Client: The target is RNA polymerase subunit sigma: MKLVDDDKIIELFFERSEQGIRELDRKYGKTCYALSYNILNNRQDAEECVNDAYLGAWNAIPPTKPKPLLSYIVKIVRNISLKTYWAKKATKRGGLYTVALEEIEACIADSKNVEDEMEVKELARTIEKFLDTMTPENRVIFMRRYWFSDSYKDIAEFVGLSEKSVSVRLSRIRQKMKQYLIEREVFA

The starting minibinder is: NFEDMSEEERERDRRLDRALDRLFRAMKRLISLLKYLKAQGLGNSPEGQRAPRRLKFVVRAIAGVL

Structure prediction before any mutation:
């Protein structure tokens, strides 16, 4: 199986040849899917997000000529996947952030050590309660930074703030989390 | 205020940010690994038994870094 160069893929997009999408998928499809699946933990949703990313690239190329192509497509896949993640969580009762901590609880539910299970659940619940004390915007910033490992630049673009503003907010969030945990004697 | 912090305080804050980023990444990878192992029927394998203990330690480390 031969993989074409990125420049050839971009050329096919400029020619409006759908072969460009097929070659993009052959070269980077597994990477894109893995990224989306890591966010969504759902095969069908990940496949759908990757397809939506290909359509986005199709509509942007031309005239965009991304360099490097991989970084470009990965950014689109990540943004679509995160939008899908937040949309799905917005339909649930409770905070957007409880699902991440519920996954921790579900993973340890079968533990043979009841004491360890209780400690992890208690800390996870404390973090969840802390997140509930924040504004919705600050919760999104926190979760994008630490759960989804977004750069400050990408977070700033998403929420419509400067990178400096995101940095200041994250610093304040960390200080509040520290104080919150001290007051609940998590470290004692 | 963030703007009033000394350079030493700002450096400690950046180190805290990076440490939390690494710990949450580790936690997420362990959760994904556990979900994969359970889906493959390998929850009782050596790796399937080891991952919950590692997750516990990572969760404790997040609290301790602060």
């Amino acid at each position: 199986m031969k993989l074409v160069d990125d420049d050839k893929i971009i050329e096919l997009f400029f020619e409006r040849s759908e072969q460009g999408i097929r070659e993009l998928d052959r070269k980077y499809g597994k990477t894109c899917y893995a990224l989306s699946y890591n966010i969504l933990n759902n095969r069908q949703d990940a496949e759908e997000c990757v397809n939506d990313a290909y359509l986005g690239a199709w509509n942007a190329i031309p005239p965009t000529k991304p360099k490097p192509l991989l970084s470009y497509i990965v950014k689109i896949v990540r943004n679509i996947s995160l939008k899908t993640y937040w949309a799905k969580k917005a339909t649930k009762r409770g905070g957007l952030y409880t699902v991440a901590l519920e996954e921790i609880e579900a993973c340890i539910a079968d533990s043979k050590n009841v004491e360890d299970e209780m400690e992890v659940k208690e800390l996870a619940r404390t973090i969840e309660k802390f997140l509930d004390t924040m504004t919705p915007e600050n919760r999104v910033i926190f979760m994008r930074r630490y759960w989804f490992s977004d750069s400050y630049k990408d977070i700033a673009e998403f929420v419509g703030l400067s990178e400096k503003s995101v940095s200041v907010r994250l610093s304040r969030i960390r200080q509040k989390m520290k104080q919150y945990l001290i007051e609940r004697e998590v470290f004692a | 205020n963030f703007e009033d912090m000394s350079e030493e305080e700002r450096e400690r804050d950046r180190r805290l940010d990076r440490a939390l980023d690494r710990l949450f990444r580790a936690m997420k990878r362990l959760i994904s690994l556990l979900k994969y192992l359970k889906a493959q029927g390998l929850g009782n394998s050596p790796e399937g038994q080891r991952a919950p203990r590692r997750l516990k330690f990572v969760v404790r480390a997040i609290a301790g870094v602060l």

Consultant: All structures and outcomes here are computed rather than measured, with each substitution judged by how a prediction scores the interface.

Client: What does L16I/D17T do in the first round?

Consultant: Predicted affinity decreases, so the start remains the reference. In the binder's first helix, Leu16 rests against target Arg174, while Asp17 forms salt bridges with target Arg145 and Arg174 and hydrogen bonds with Tyr146 and Tyr152. The variant cannot be placed reliably. Losing the charge is a plausible cause, though neither substitution is tested alone.

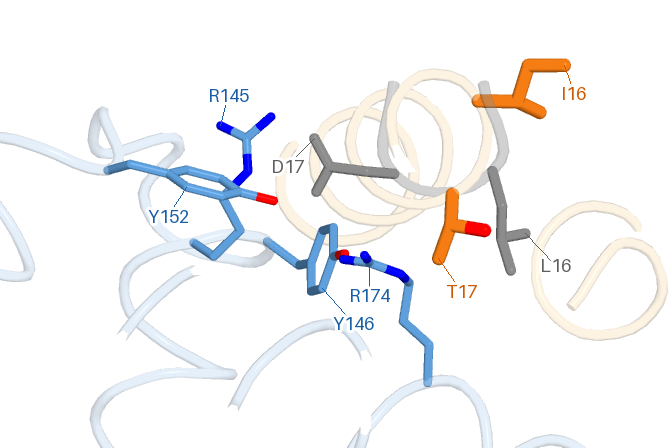
L16I/D17T laid onto the earlier pose, with old side chains gray, new ones orange, and target Arg145, Tyr146, Tyr152 and Arg174 blue. These views use one predicted model apiece and draw its polar contacts as dashes; the text follows the consensus of the predictions, so the two can differ.

Client: What about K28R/V59E?

Consultant: The calculation disfavors it. Binder Lys28 only grazes target Trp147 and Phe148, whereas Val59, in the second helix, sits against target Val120 and Leu123. No dependable pose emerges, perhaps because glutamate brings a charge to that hydrophobic patch.

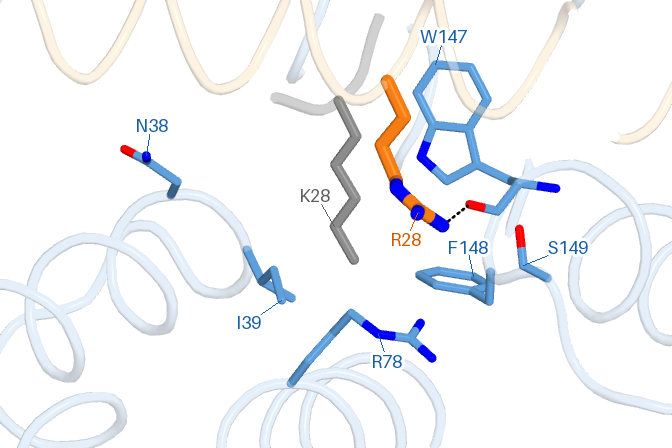
K28R beside target Trp147, Phe148 and Ser149.

Client: And F2L/K35Q?

Consultant: The score is essentially unchanged, and the reference stays. Phe2, in a binder loop, lies against target Val168 and Ser171, which leucine hardly reaches. Glutamine gives up binder Lys35's salt bridge to target Glu103. Neither contact appears essential.

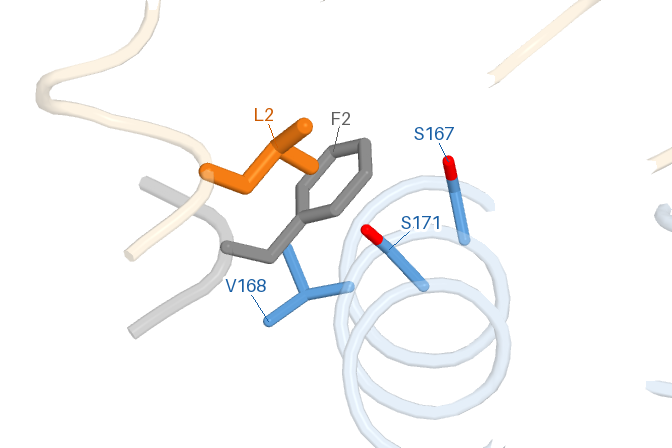
F2L near target Val168 and Ser171.

Client: How does P52I fare?

Consultant: Predicted affinity increases, making this the reference. Binder Pro52 has no stable target contact, and isoleucine only brushes target Ile108, Ser111, Asn113 and Asp116. Those contacts explain little. Proline lacks the backbone hydrogen that helices use, so replacing it may steady the second helix.

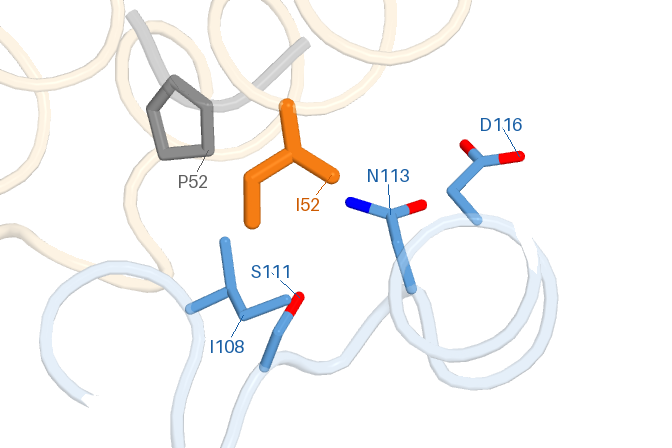
P52I with target Ile108, Ser111, Asn113 and Asp116.

Client: What happens with D17Q/L66Y?

Consultant: It is far inferior by the score, with no trustworthy pose. Glutamine removes the charge that binder Asp17 offers target Arg145 and Arg174. Tyrosine adds bulk at the binder's tail, where Leu66 meets target Met177 and Lys178. Either could be responsible.

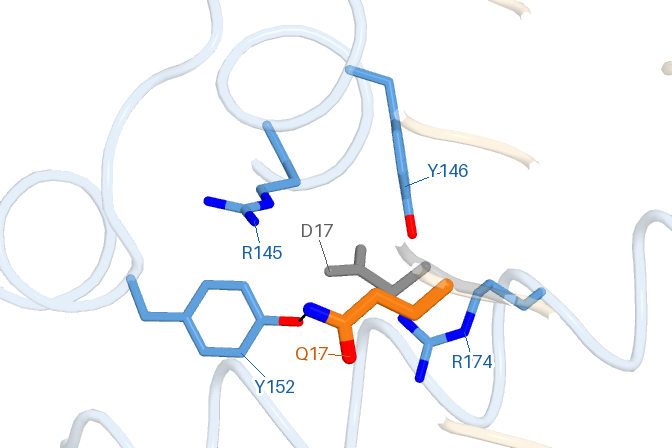
D17Q among target Arg145, Tyr146, Tyr152 and Arg174.

Client: And L55P?

Consultant: Predicted affinity decreases sharply. Binder Leu55 leans on target Val120, and the variant has no reliable placement. Proline probably both sacrifices that hydrophobic contact and distorts the second helix.

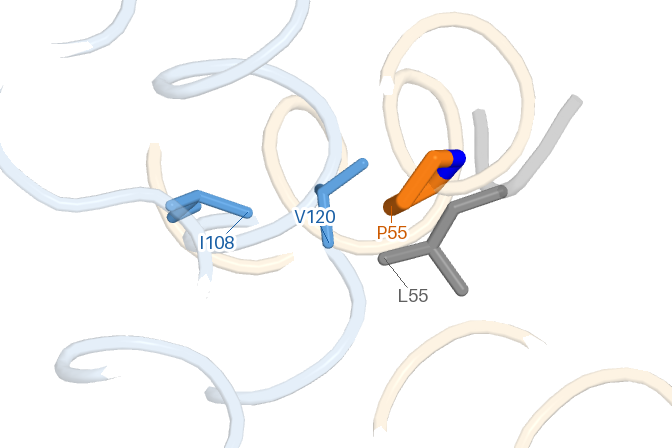
L55P laid onto the earlier pose, near target Ile108 and Val120.

Client: What comes of D13Q/L16D?

Consultant: It scores about level with the reference and is not kept. In the first helix, binder Asp13 hydrogen bonds to target Ser171 and forms a salt bridge with Arg174. Glutamine hydrogen bonds to both, which may compensate for the lost charge. Binder Asp16 makes only glancing contact with target Arg174, where leucine packed.

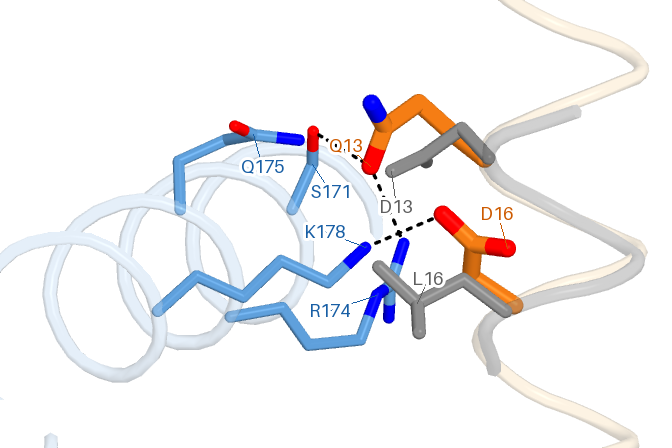
D13Q/L16D beside target Ser171, Arg174, Gln175 and Lys178.

Client: How about L16Q/D21V?

Consultant: The calculation favors the pair, and both carry forward. Binder Gln16 still lies against target Arg174 and adds a hydrogen bond to it. Further along the first helix, Val21 loses aspartate's hydrogen bond to target Ser149 but keeps the packing against Arg145 and Tyr146. The gain could reflect the new bond, a nonpolar neighbor for the tyrosine ring, or both.

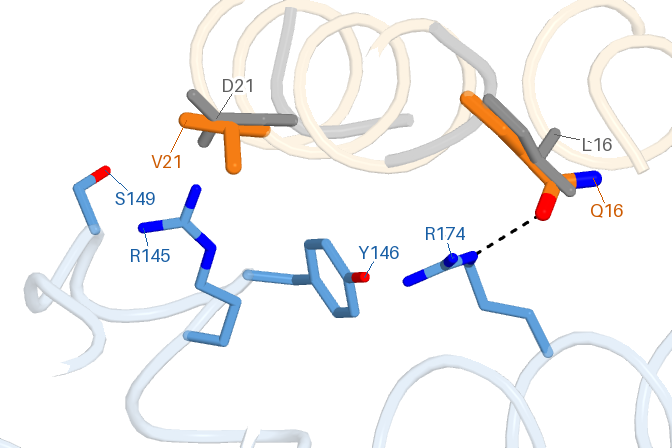
L16Q/D21V with target Arg145, Tyr146, Ser149 and Arg174.

Client: What does F2N/Q16Y give?

Consultant: This variant is inferior by the score. Binder Asn2 keeps contact with target Val168 but not Ser171. Binder Tyr16 finds no lasting partner, giving up glutamine's hydrogen bond and packing with target Arg174. That loss may matter, but this round cannot separate the two substitutions.

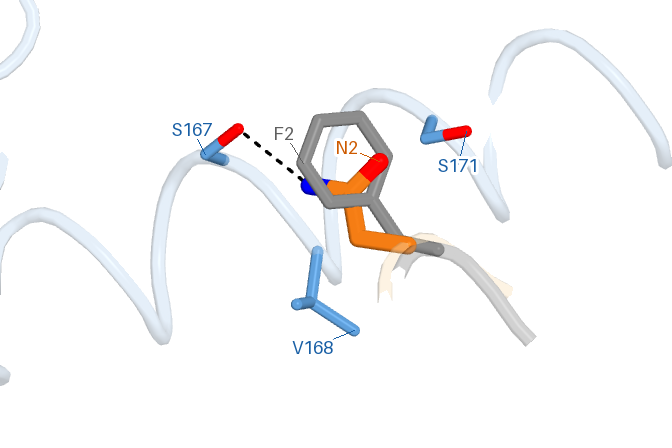
F2N near target Ser167, Val168 and Ser171.

Client: And D13G/L34M?

Consultant: Predicted affinity holds about steady, so the reference stands. Binder Gly13 loses the side-chain bonds to target Ser171 and Arg174, retaining a backbone hydrogen bond to the latter. In the same helix, Met34 keeps leucine's contact with target Cys107 and also reaches Ile108. The effects may cancel, or both may be small.

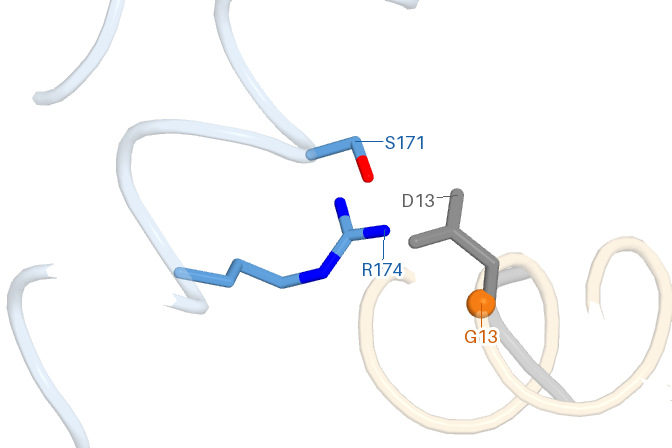
D13G beside target Ser171 and Arg174.

Client: What is the effect of G43L?

Consultant: The calculation is indifferent, and glycine stays. Gly43, in the loop between the binder's helices, has no persistent target contact, while leucine reaches target Ile108. Packing is lost elsewhere, including that of binder Ile31 against target Ile104, possibly offsetting the addition.

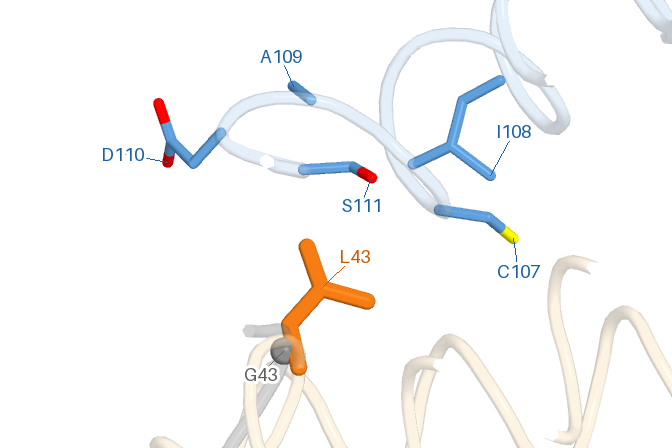
G43L alongside target Cys107 through Ser111.

Client: How does K28F/L66Q compare?

Consultant: It is strongly disfavored by the calculation. Binder Phe28 still meets target Trp147 but cannot make lysine's hydrogen bond to its backbone. Binder Gln66 keeps leucine's contacts with target Arg174, Met177 and Lys178, though a polar amide may suit the methionine poorly. Binder Gln16 also loses its hold on target Arg174, as does binder Met27 on target Trp147. Neither substitution can be blamed alone.

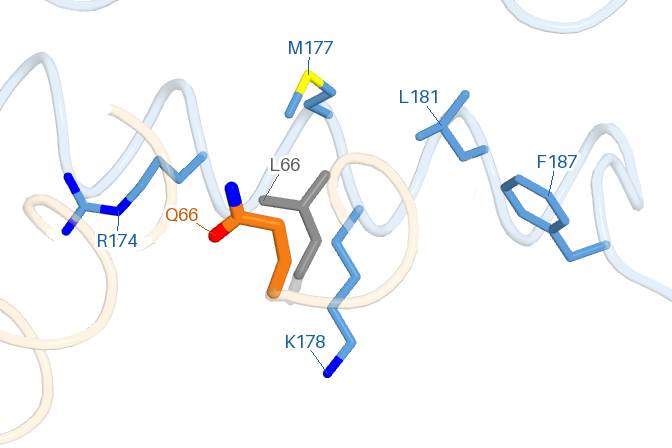
L66Q among target Arg174, Met177, Lys178 and Leu181.

Client: What about F2E/V59M?

Consultant: It is superior by the score and becomes the reference. Binder Glu2 abandons phenylalanine's contacts with target Val168 and Ser171. Binder Met59 lies against target Leu123 and Ala124, where valine met Val120 and Leu123. A longer, flexible hydrophobic chain may fit better, although its effect is not isolated. New packing also appears elsewhere, including binder Ile52 against target Asp116.

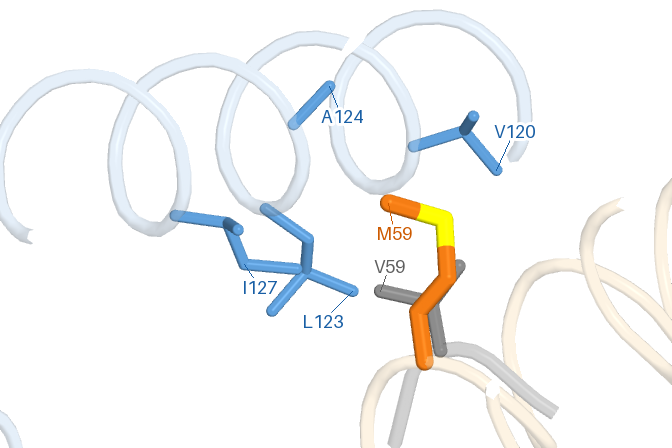
V59M with target Val120, Leu123, Ala124 and Ile127.

Client: And N44D/K56E?

Consultant: Predicted affinity decreases. Lys56, in the binder's second helix, forms salt bridges with target Asp116 and Glu119, and glutamate puts a like charge beside them, probably causing repulsion. In the binder loop, Asp44 keeps asparagine's hydrogen bond to the backbone of target Lys112, but loses the one to Asp110 and the packing against Ser111 and Lys112, which may contribute.

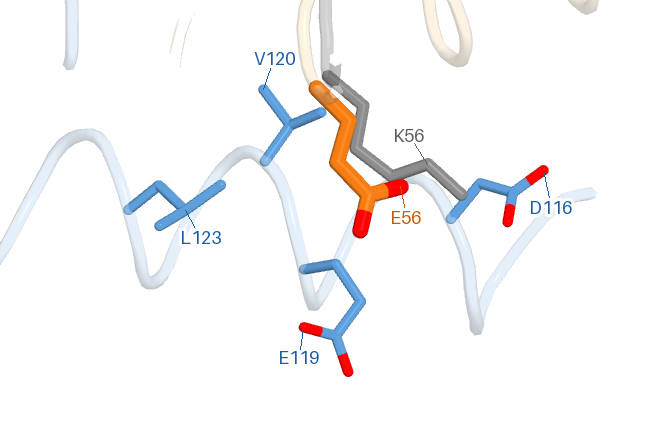
K56E near target Asp116, Glu119 and Val120.

Client: Where does D17E/Q49R land?

Consultant: The score places it below the reference. Binder Glu17 preserves aspartate's salt bridges and hydrogen bonds, and binder position 49 merely shifts from skimming target Lys112 to skimming Asn113. These contacts do not explain the decline. The longer acid might nudge the first helix, since binder Val21, Lys35 and Lys38 all lose some packing.

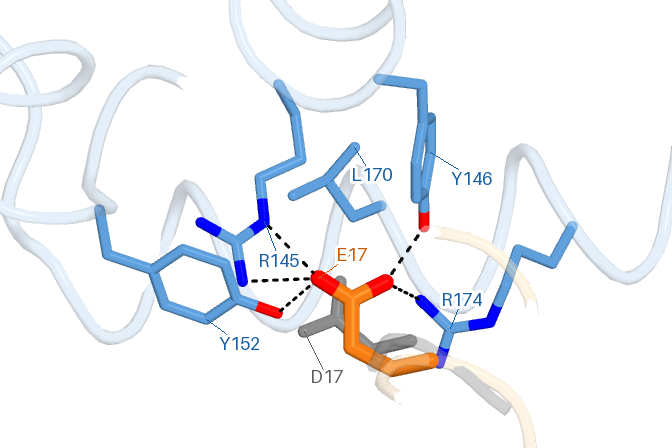
D17E among target Arg145, Tyr146, Tyr152 and Arg174.

Client: What does N44G do?

Consultant: Predicted affinity is about the same, and asparagine is retained. Glycine gives up binder Asn44's hydrogen bonds to the target backbone at Asp110 and Lys112, scarcely contacting that loop. A new salt bridge between binder Arg53 and target Asp116 may compensate.

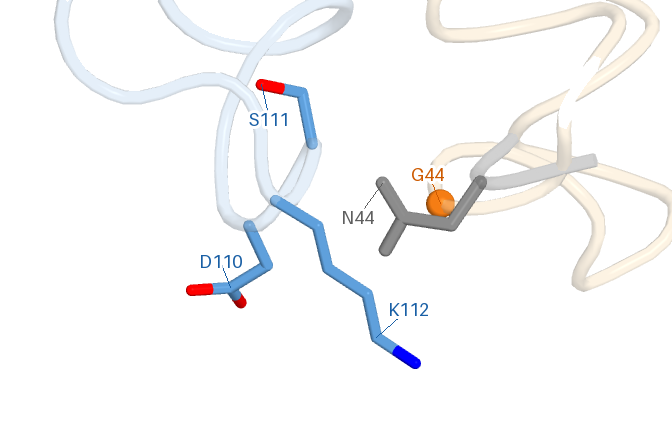
N44G beside target Asp110, Ser111 and Lys112.

Client: Which design is best overall?

Consultant: The one carrying F2E/L16Q/D21V/P52I/V59M, which is far superior to the start by the score and has a confidently predicted interface: NEEDMSEEERERDRRQDRALVRLFRAMKRLISLLKYLKAQGLGNSPEGQRAIRRLKFVMRAIAGVL

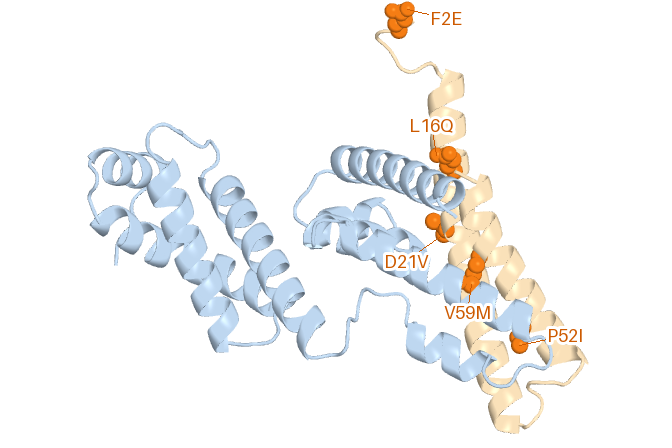
The final complex, with the target pale blue, the binder pale orange and side chains that differ from the start as orange spheres.

Client: What does this target want from a binder?

Consultant: On the binder's first helix, the predictions favor a short acid, Asp17, facing target Arg145, Arg174, Tyr146 and Tyr152. Every replacement scores lower, though each comes with a second substitution. Gln16 and Val21 are favored together. Binder Leu20 and Phe24, never varied, provide hydrophobic packing around target Tyr146, and binder Lys28 bonds to the backbone of target Trp147.

On the second helix, they favor hydrophobic Ile52, Leu55 and Met59 along target Ile108, Val120, Leu123 and Ala124, with positive Lys56 facing target Asp116 and Glu119. The preferred tail keeps Leu66 against target Met177. Binder positions 2, 13, 43 and 44 appear more tolerant.

The predictions argue against proline at binder positions 52 and 55. Less certainly, because the evidence comes from paired substitutions, they also disfavor acids at 56 and 59, aromatic rings at 16 and 28, and tyrosine or glutamine at 66.